# Recognition of a Haliotis NPC2-like protein by a helical minibinder

The target was the NPC intracellular cholesterol transporter 2-like protein from Haliotis: MFLHLAAILILTVGSCSGDSVTEYKDCGSSVGEINRIDITPCKSSVRCGIPRGINATLAVNFTAAAQITSAKNFIWGIVDDNMFPYPVPLDACDHMKCPLQSGSQAVYNNAFFISEAFPKINVTAKFQLVDQLDRRIICFTVPIQVLWG

The starting design was a minibinder of 67 residues: QELFDMDELEELRQEFHDAFNEEQFQQFLEQYRQFQRNGGKSPRLREIFLAFMERFKQFFEEARARQ

Modelled complex:
């Protein structure tokens, strides 16, 4: 009787993460280490489906591996082996706490409007943070699909 | 949203050169020149280029509005 209650408790603890992206690739993180990536909405377990005409949100939890006093953020969409820039304001410190000490955990938070001008396509999104010395903090790619809104 | 005037885009680039990644912009221009050299025949790829060009236009308008 008591073992059943203990097993139930253990299983419920593991259900706290809803929008975590598990299908990502590191593309050269250096002075940072990615802990977790959350994208909302994300409508597919295999390729993150994002309706156009809405704001998609990104949260990246990472650990700084050096002192970071300022940072820039960059985004690309990769379609059929073509790397298309998605321009965003450069200052990443509007979206995370700066400065960061070596070993500290940080979260980058941002939102991006997915224009209805985009067709329904498979896109590999690439995200990069770069520090004040032009060192790569984090870099990752995520397979996404632009959907009908 | 047919064609994007490349002279207009270059003027916007020079006005806001500190607001975006110059390397990203040059990568985009080279991809576009390559597309044009290949005759610009893919309607799908043209649609994708137009969408990303529209994003650049919107980005520059937002940057101008912040000044």

The site centered on a largely nonpolar stretch of the target, running from M83 and F84 in a strand into the loop P85–L90. Target F74 and W76 lay on one flank, and A117, F118, P119 and I121 on the other. The binder met this surface with helix 2, the loop preceding it, and helix 3.

No binding measurements entered this account; every structure and every effect was computed. Each trial mutated the binder and was compared with the baseline, the best design up to that point.

## The face of helix 3

Trial 1 combined A51→I and F59→H, and predicted affinity decreased. Both helix 3 positions kept their partners: residue 51 lay against target A117 and F118, and residue 59 against P87, V88 and P89. A more polar ring may have suited that nonpolar loop less well, or isoleucine may have been too bulky, but the contacts did not distinguish these possibilities.

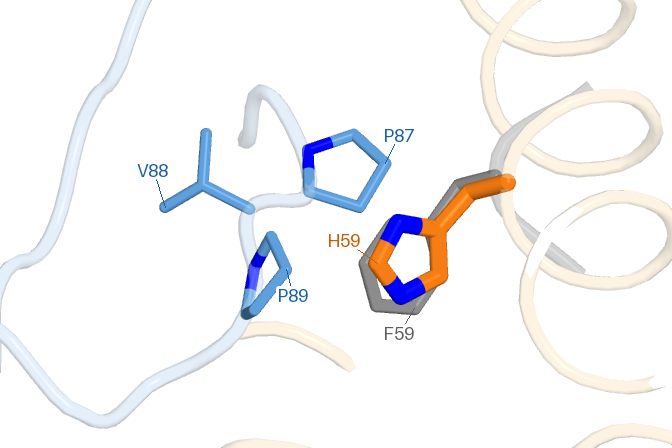
F59→H beside target P87, V88 and P89, with the old side chain gray, the new one orange and target residues blue. These views use one predicted model apiece and draw its polar contacts as dashes; a bond that most other predictions lack is treated as absent in the text.

In trial 2, I48→L with F52→I was predicted to be neutral. Binder L48 retained target F84, P119 and I121 and also reached V79 and F118, while the smaller I52 kept F84 and F118 but lost P85. A gain at one position may have offset a loss at the other. The baseline stayed unchanged.

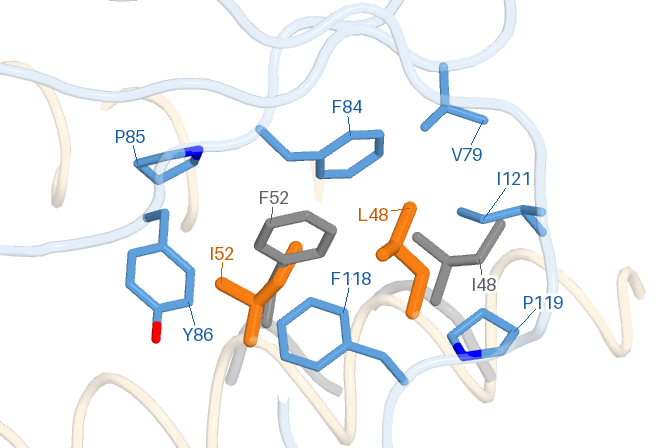
I48→L and F52→I among target V79, F84, P85, F118, P119 and I121.

Trial 3 tested F56→N, which was strongly disfavored by the calculation. The phenylalanine, on helix 3, had rested against target P85 and P87; with asparagine, the binder could not be placed reliably. Proline rings offer good nonpolar surfaces to an aromatic side chain, and a small amide was probably unable to cover them.

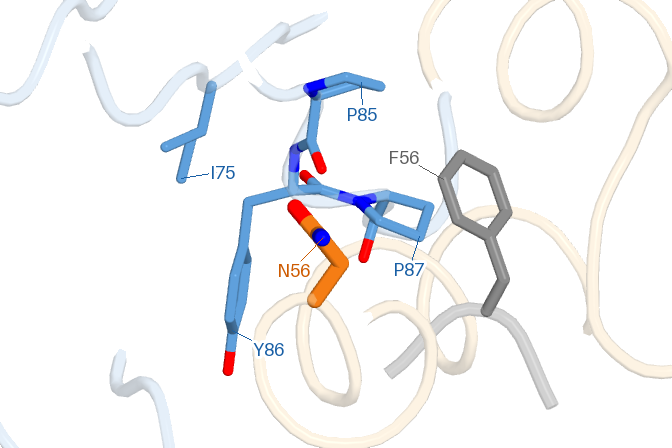
F56→N near target P85, Y86 and P87, with the variant superposed on the baseline pose.

## Around target F84 and the neighboring prolines

The helix 2 mutations of trial 4, F28→T and Q31→W, gave a lower predicted affinity. Binder F28 had covered target F84 and P85, whereas threonine reached only P85. Tryptophan at 31 met N82 and F84 but gave up the glutamine's hydrogen bond to the M83 backbone. Either loss could have outweighed the new packing.

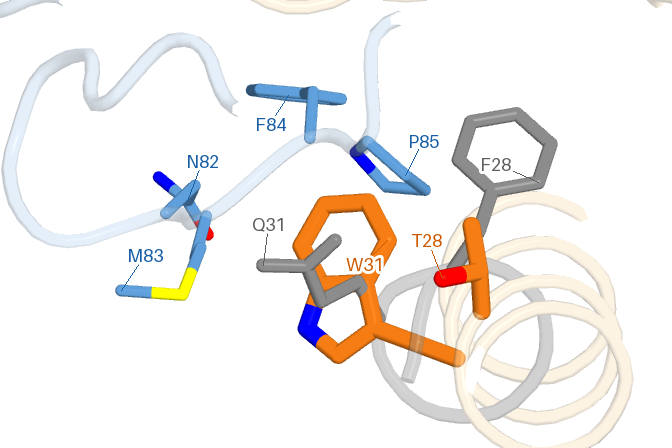
Q31→W and F28→T beside target N82, M83, F84 and P85.

Trial 5 paired F20→Y with R55→A and left predicted affinity essentially unchanged. In the binder loop, Y20 settled against target L90, which phenylalanine had only grazed. On helix 3, A55 still touched target Y86 and P87 but lost the arginine's hydrogen bond to the P87 backbone. That bond was apparently dispensable, unless the tyrosine compensated. Neither mutation was kept.

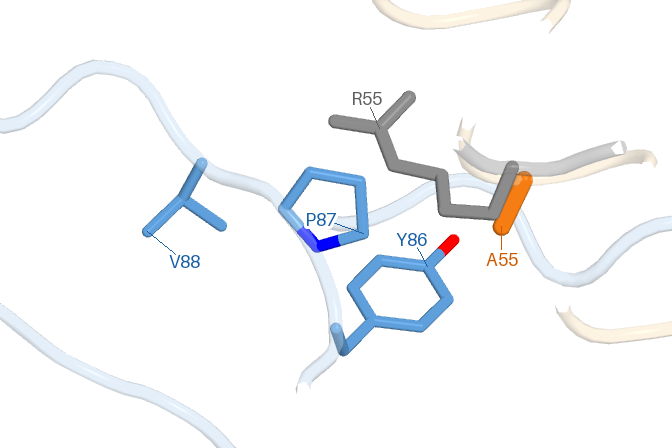
R55→A beside target Y86, P87 and V88.

With F28→K alone, in trial 6, the design was predicted to bind far worse. No dependable model of the complex emerged. Lysine would have put a charge where the aromatic ring had covered target F84 and P85, and the cost of shielding that charge from water was a likely cause.

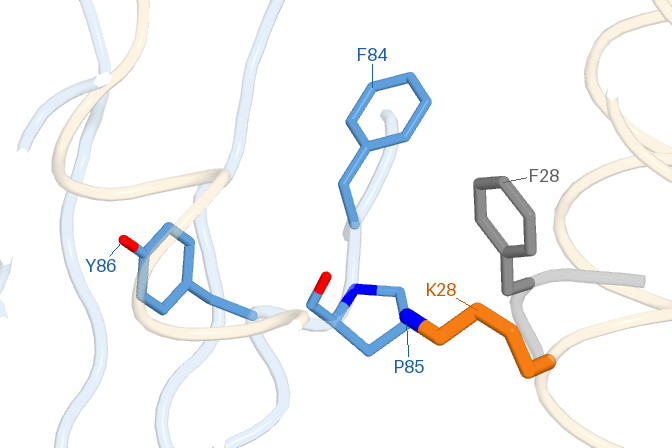
F28→K near target F84, P85 and Y86, with the variant superposed on the baseline pose.

Trial 7 made the helix 3 mutation F49→W, which was predicted to be deleterious. Both rings lay against target F84, so the contacts offered no explanation. The larger indole gained no new partner and may have fitted the available space less comfortably.

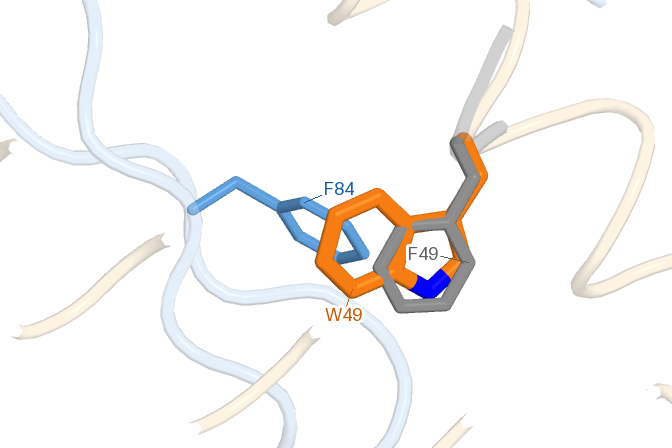
F49→W beside target F84.

For L45→K with F49→Y, in trial 8, the calculation showed no clear preference. Binder L45 had only skirted target N82 and F84, and lysine made no persistent contact, while Y49 preserved the packing with F84. A charge thus seemed tolerable at this marginal helix 3 position, as did a hydroxyl on ring 49. The baseline was retained.

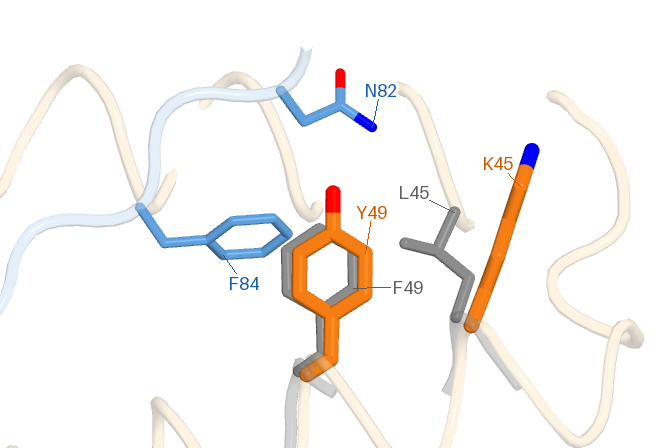
F49→Y and L45→K near target N82 and F84.

Trial 9 introduced F49→I and F52→Y, and predicted affinity decreased sharply. Binder I49 scarcely reached target F84. Y52 formed a hydrogen bond to the target P85 backbone but lost F118, and binder F56 lost its contact with P85. The new bond evidently did not make up for the thinner nonpolar packing, although the two mutations' shares could not be separated.

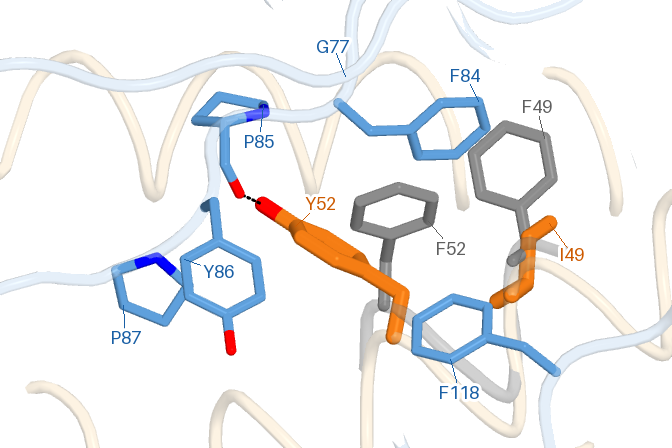
F52→Y and F49→I among target F84, P85, Y86, P87 and F118.

The single mutation I48→V, in trial 10, was predicted to be neutral and was not adopted. Valine kept target F84 and I121 and exchanged P119 for V79, while binder L45 came into contact with F84. This part of the site appeared to accept aliphatic side chains of somewhat different sizes.

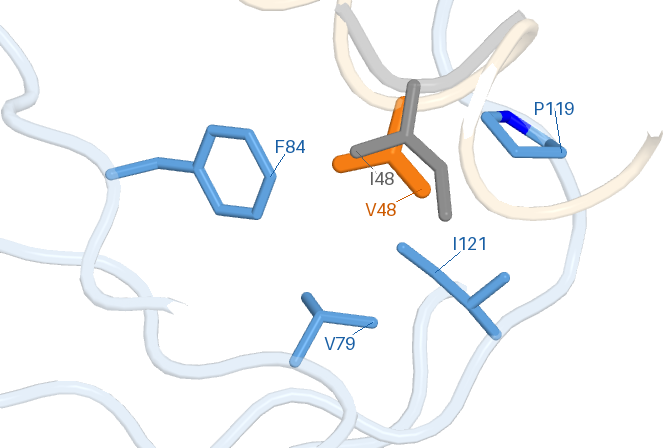
I48→V among target V79, F84, P119 and I121.

In trial 11, F28→Y with F56→L was disfavored by the calculation. Binder Y28 hydrogen-bonded to the target P85 backbone and touched P85 and P87, but left F84. L56 lost P85 and only brushed P87. As in trial 9, a new bond from a tyrosine came with a loss of aromatic packing, which plausibly mattered more.

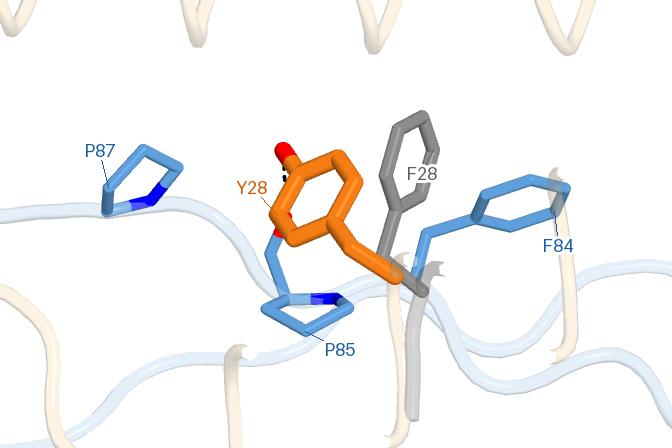
F28→Y beside target F84, P85 and P87.

Trial 12 combined I48→L and F56→W, and predicted affinity increased. Binder L48 lay against target V79, F84 and P119, no longer reaching I121, while W56 rested on P87 without the former P85 contact. Binder Q27 gained packing with P85 and a hydrogen bond to the M83 backbone. The tolerance seen earlier at position 48 pointed toward the broader ring at 56 as the cause, but neither mutation was tested alone. Both entered the baseline.

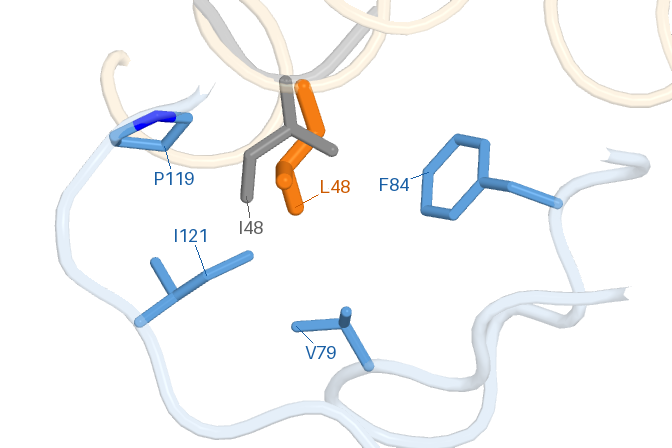
I48→L among target V79, F84, P119 and I121.

Trial 13 tested L45→M, with no appreciable change in predicted affinity. Methionine made a definite contact with target F84, where leucine had been peripheral. Together with trial 8, this suggested that position 45 contributed little, and leucine remained.

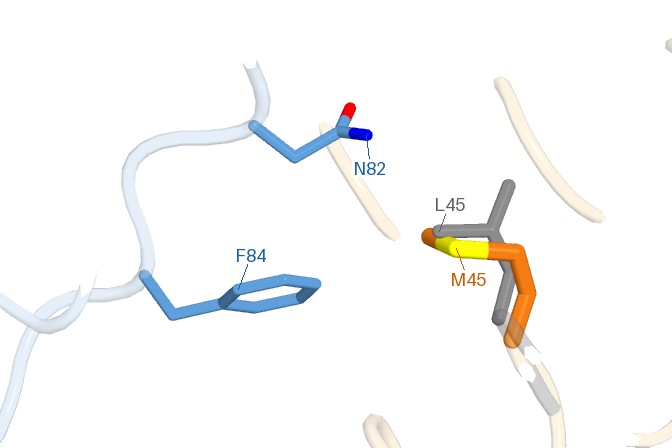
L45→M near target N82 and F84.

After Q31→A and the reversion W56→F, in trial 14, predicted affinity was much lower. Alanine could not maintain the hydrogen bond to the target M83 backbone, and binder Q27 also lost its hold on M83 and P85. F56 again touched both P85 and P87. The result was consistent with a role for the glutamine, the tryptophan or both.

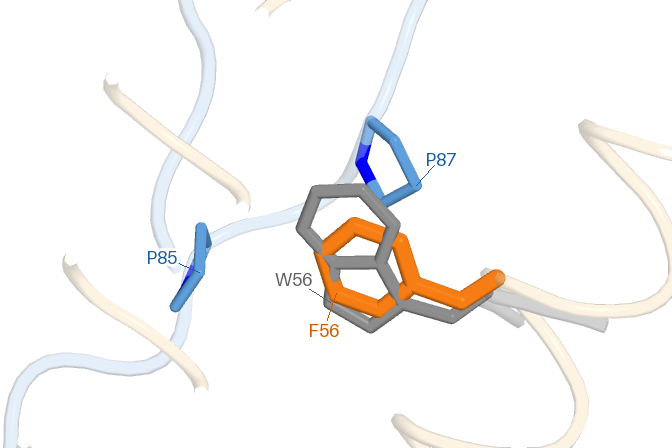
W56→F beside target P85 and P87.

## The binder loop and the flanks of the site

Trial 15 made the loop mutation A19→Q, which was predicted to be beneficial and joined the baseline. Like alanine, glutamine made only glancing contact with target V88, P89 and L90, so the contacts did not explain the gain. An effect on the conformation of the binder loop was one possibility.

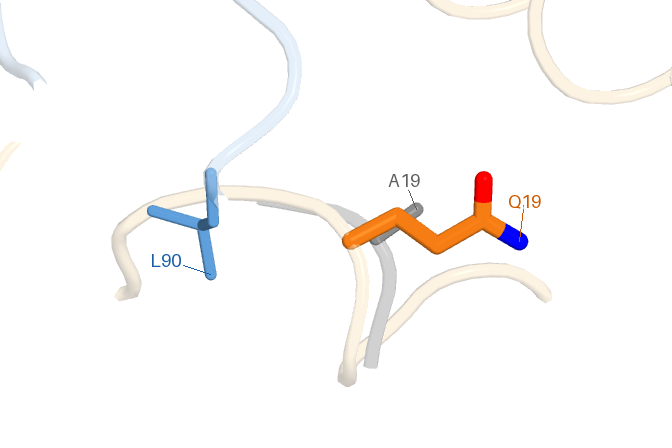
A19→Q near target L90.

The design in trial 16, carrying Q19→F and Q24→Y, was predicted to bind much worse. Binder Q24, on helix 2, had hydrogen-bonded to the target I75 backbone and lain against W76 and P85. The variant adopted a different pose, in which neither new ring had a stable target contact. One or both may have been too large for the original arrangement.

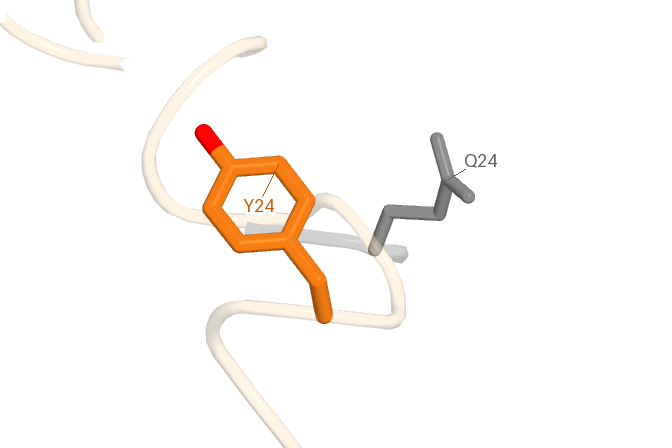
Q24→Y with the baseline binder superposed on the variant's pose, where no target residue is near enough to be drawn.

In trial 17, R55→Q lowered predicted affinity. Glutamine lost the hydrogen bond to the target P87 backbone, yet kept the packing with Y86 and P87, reached F118, and bonded to Y86 and the F113 backbone. These contacts did not account for the decline. Since alanine had been tolerated in trial 5, albeit with another mutation, a strict need for arginine could not be inferred.

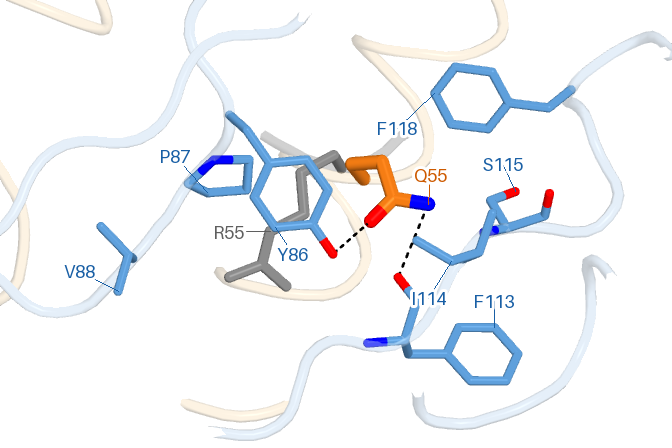
R55→Q among target Y86, P87, F113, S115 and F118.

Trial 18 brought together Q24→P and R44→L, and predicted affinity was higher. Binder P24 lay against target F74 and P85, giving up W76 and the hydrogen bond to I75. On helix 3, L44 exchanged a salt bridge with target D80 for nonpolar contact with P119 and I121. Binder Q27 lost its contacts, but the loop engaged more closely: Q19 formed a backbone-to-backbone hydrogen bond with target L90, and N21 met K72 and bonded to the N73 backbone.

Proline is often well accommodated near the start of a helix and may have steadied the loop, while leucine may have been worth more than an exposed salt bridge. The trial did not separate these effects, and both mutations were carried forward.

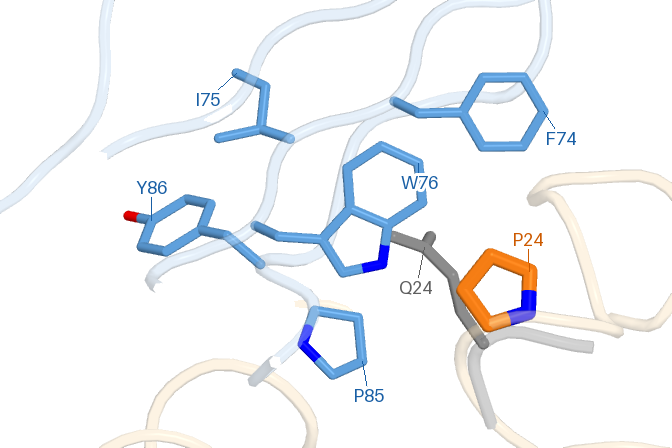
Q24→P beside target F74, I75, W76 and P85.

Trial 19 tested N21→S with Q31→M, a pair predicted to be deleterious. Binder S21 kept target F74 but lost K72 and the bond to the N73 backbone. M31 spread over target N82, M83 and F84 without the bond to the M83 backbone. Added nonpolar contact seemingly failed to replace the work of the two amides.

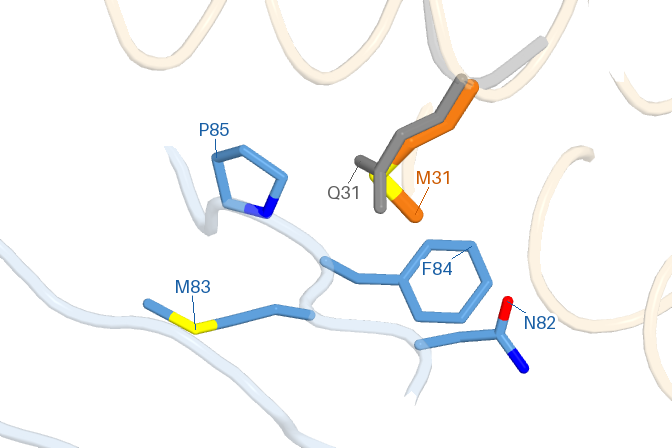
Q31→M beside target N82, M83, F84 and P85.

## The complete interface

The best design was that of trial 18, carrying A19→Q, Q24→P, R44→L, I48→L and F56→W. Its predicted affinity was far higher than that of the starting design, and its interface was modelled with confidence.

Its sequence was: QELFDMDELEELRQEFHDQFNEEPFQQFLEQYRQFQRNGGKSPLLRELFLAFMERWKQFFEEARARQ

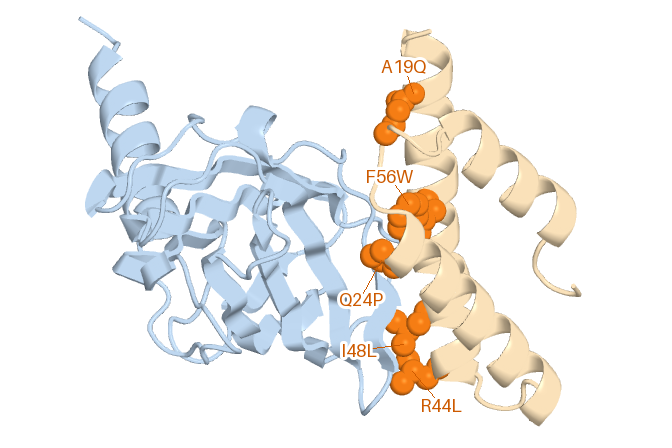
The final complex, with the target pale blue, the binder pale orange and side chains that differ from the start shown as orange spheres.

The predictions favored an aromatic cover over target F84–P89. Binder F28 and F49 met F84, F52 spanned F84, P85, Y86 and F118, and F59 lay along P87–P89. W56 covered P85–P87 and, in the final model, bonded to the P85 backbone. Single mutations gave the clearest warnings, against a charge at 28, a small polar residue at 56 and tryptophan at 49. Tyrosines at 28 or 52 appeared only in disfavored pairs, despite their new hydrogen bonds.

Toward target P119 and I121, the favored design used leucines at 44 and 48, with a small residue at 51 against A117 and F118. Position 45 was permissive, whereas arginine was preferred to glutamine at 55.

At the margins, the calculation favored glutamine at 19, proline at 24 in company with L44, and amides at 21 and 31 that could bond to the target backbone at N73 and M83. Every variant that replaced Q31 was disfavored, though each carried a second mutation, and aromatic rings introduced together at 19 and 24 changed the pose. Overall, the predictions favored close nonpolar packing at the center and backbone hydrogen bonds at the rim, rather than extra contacts gained at the expense of either.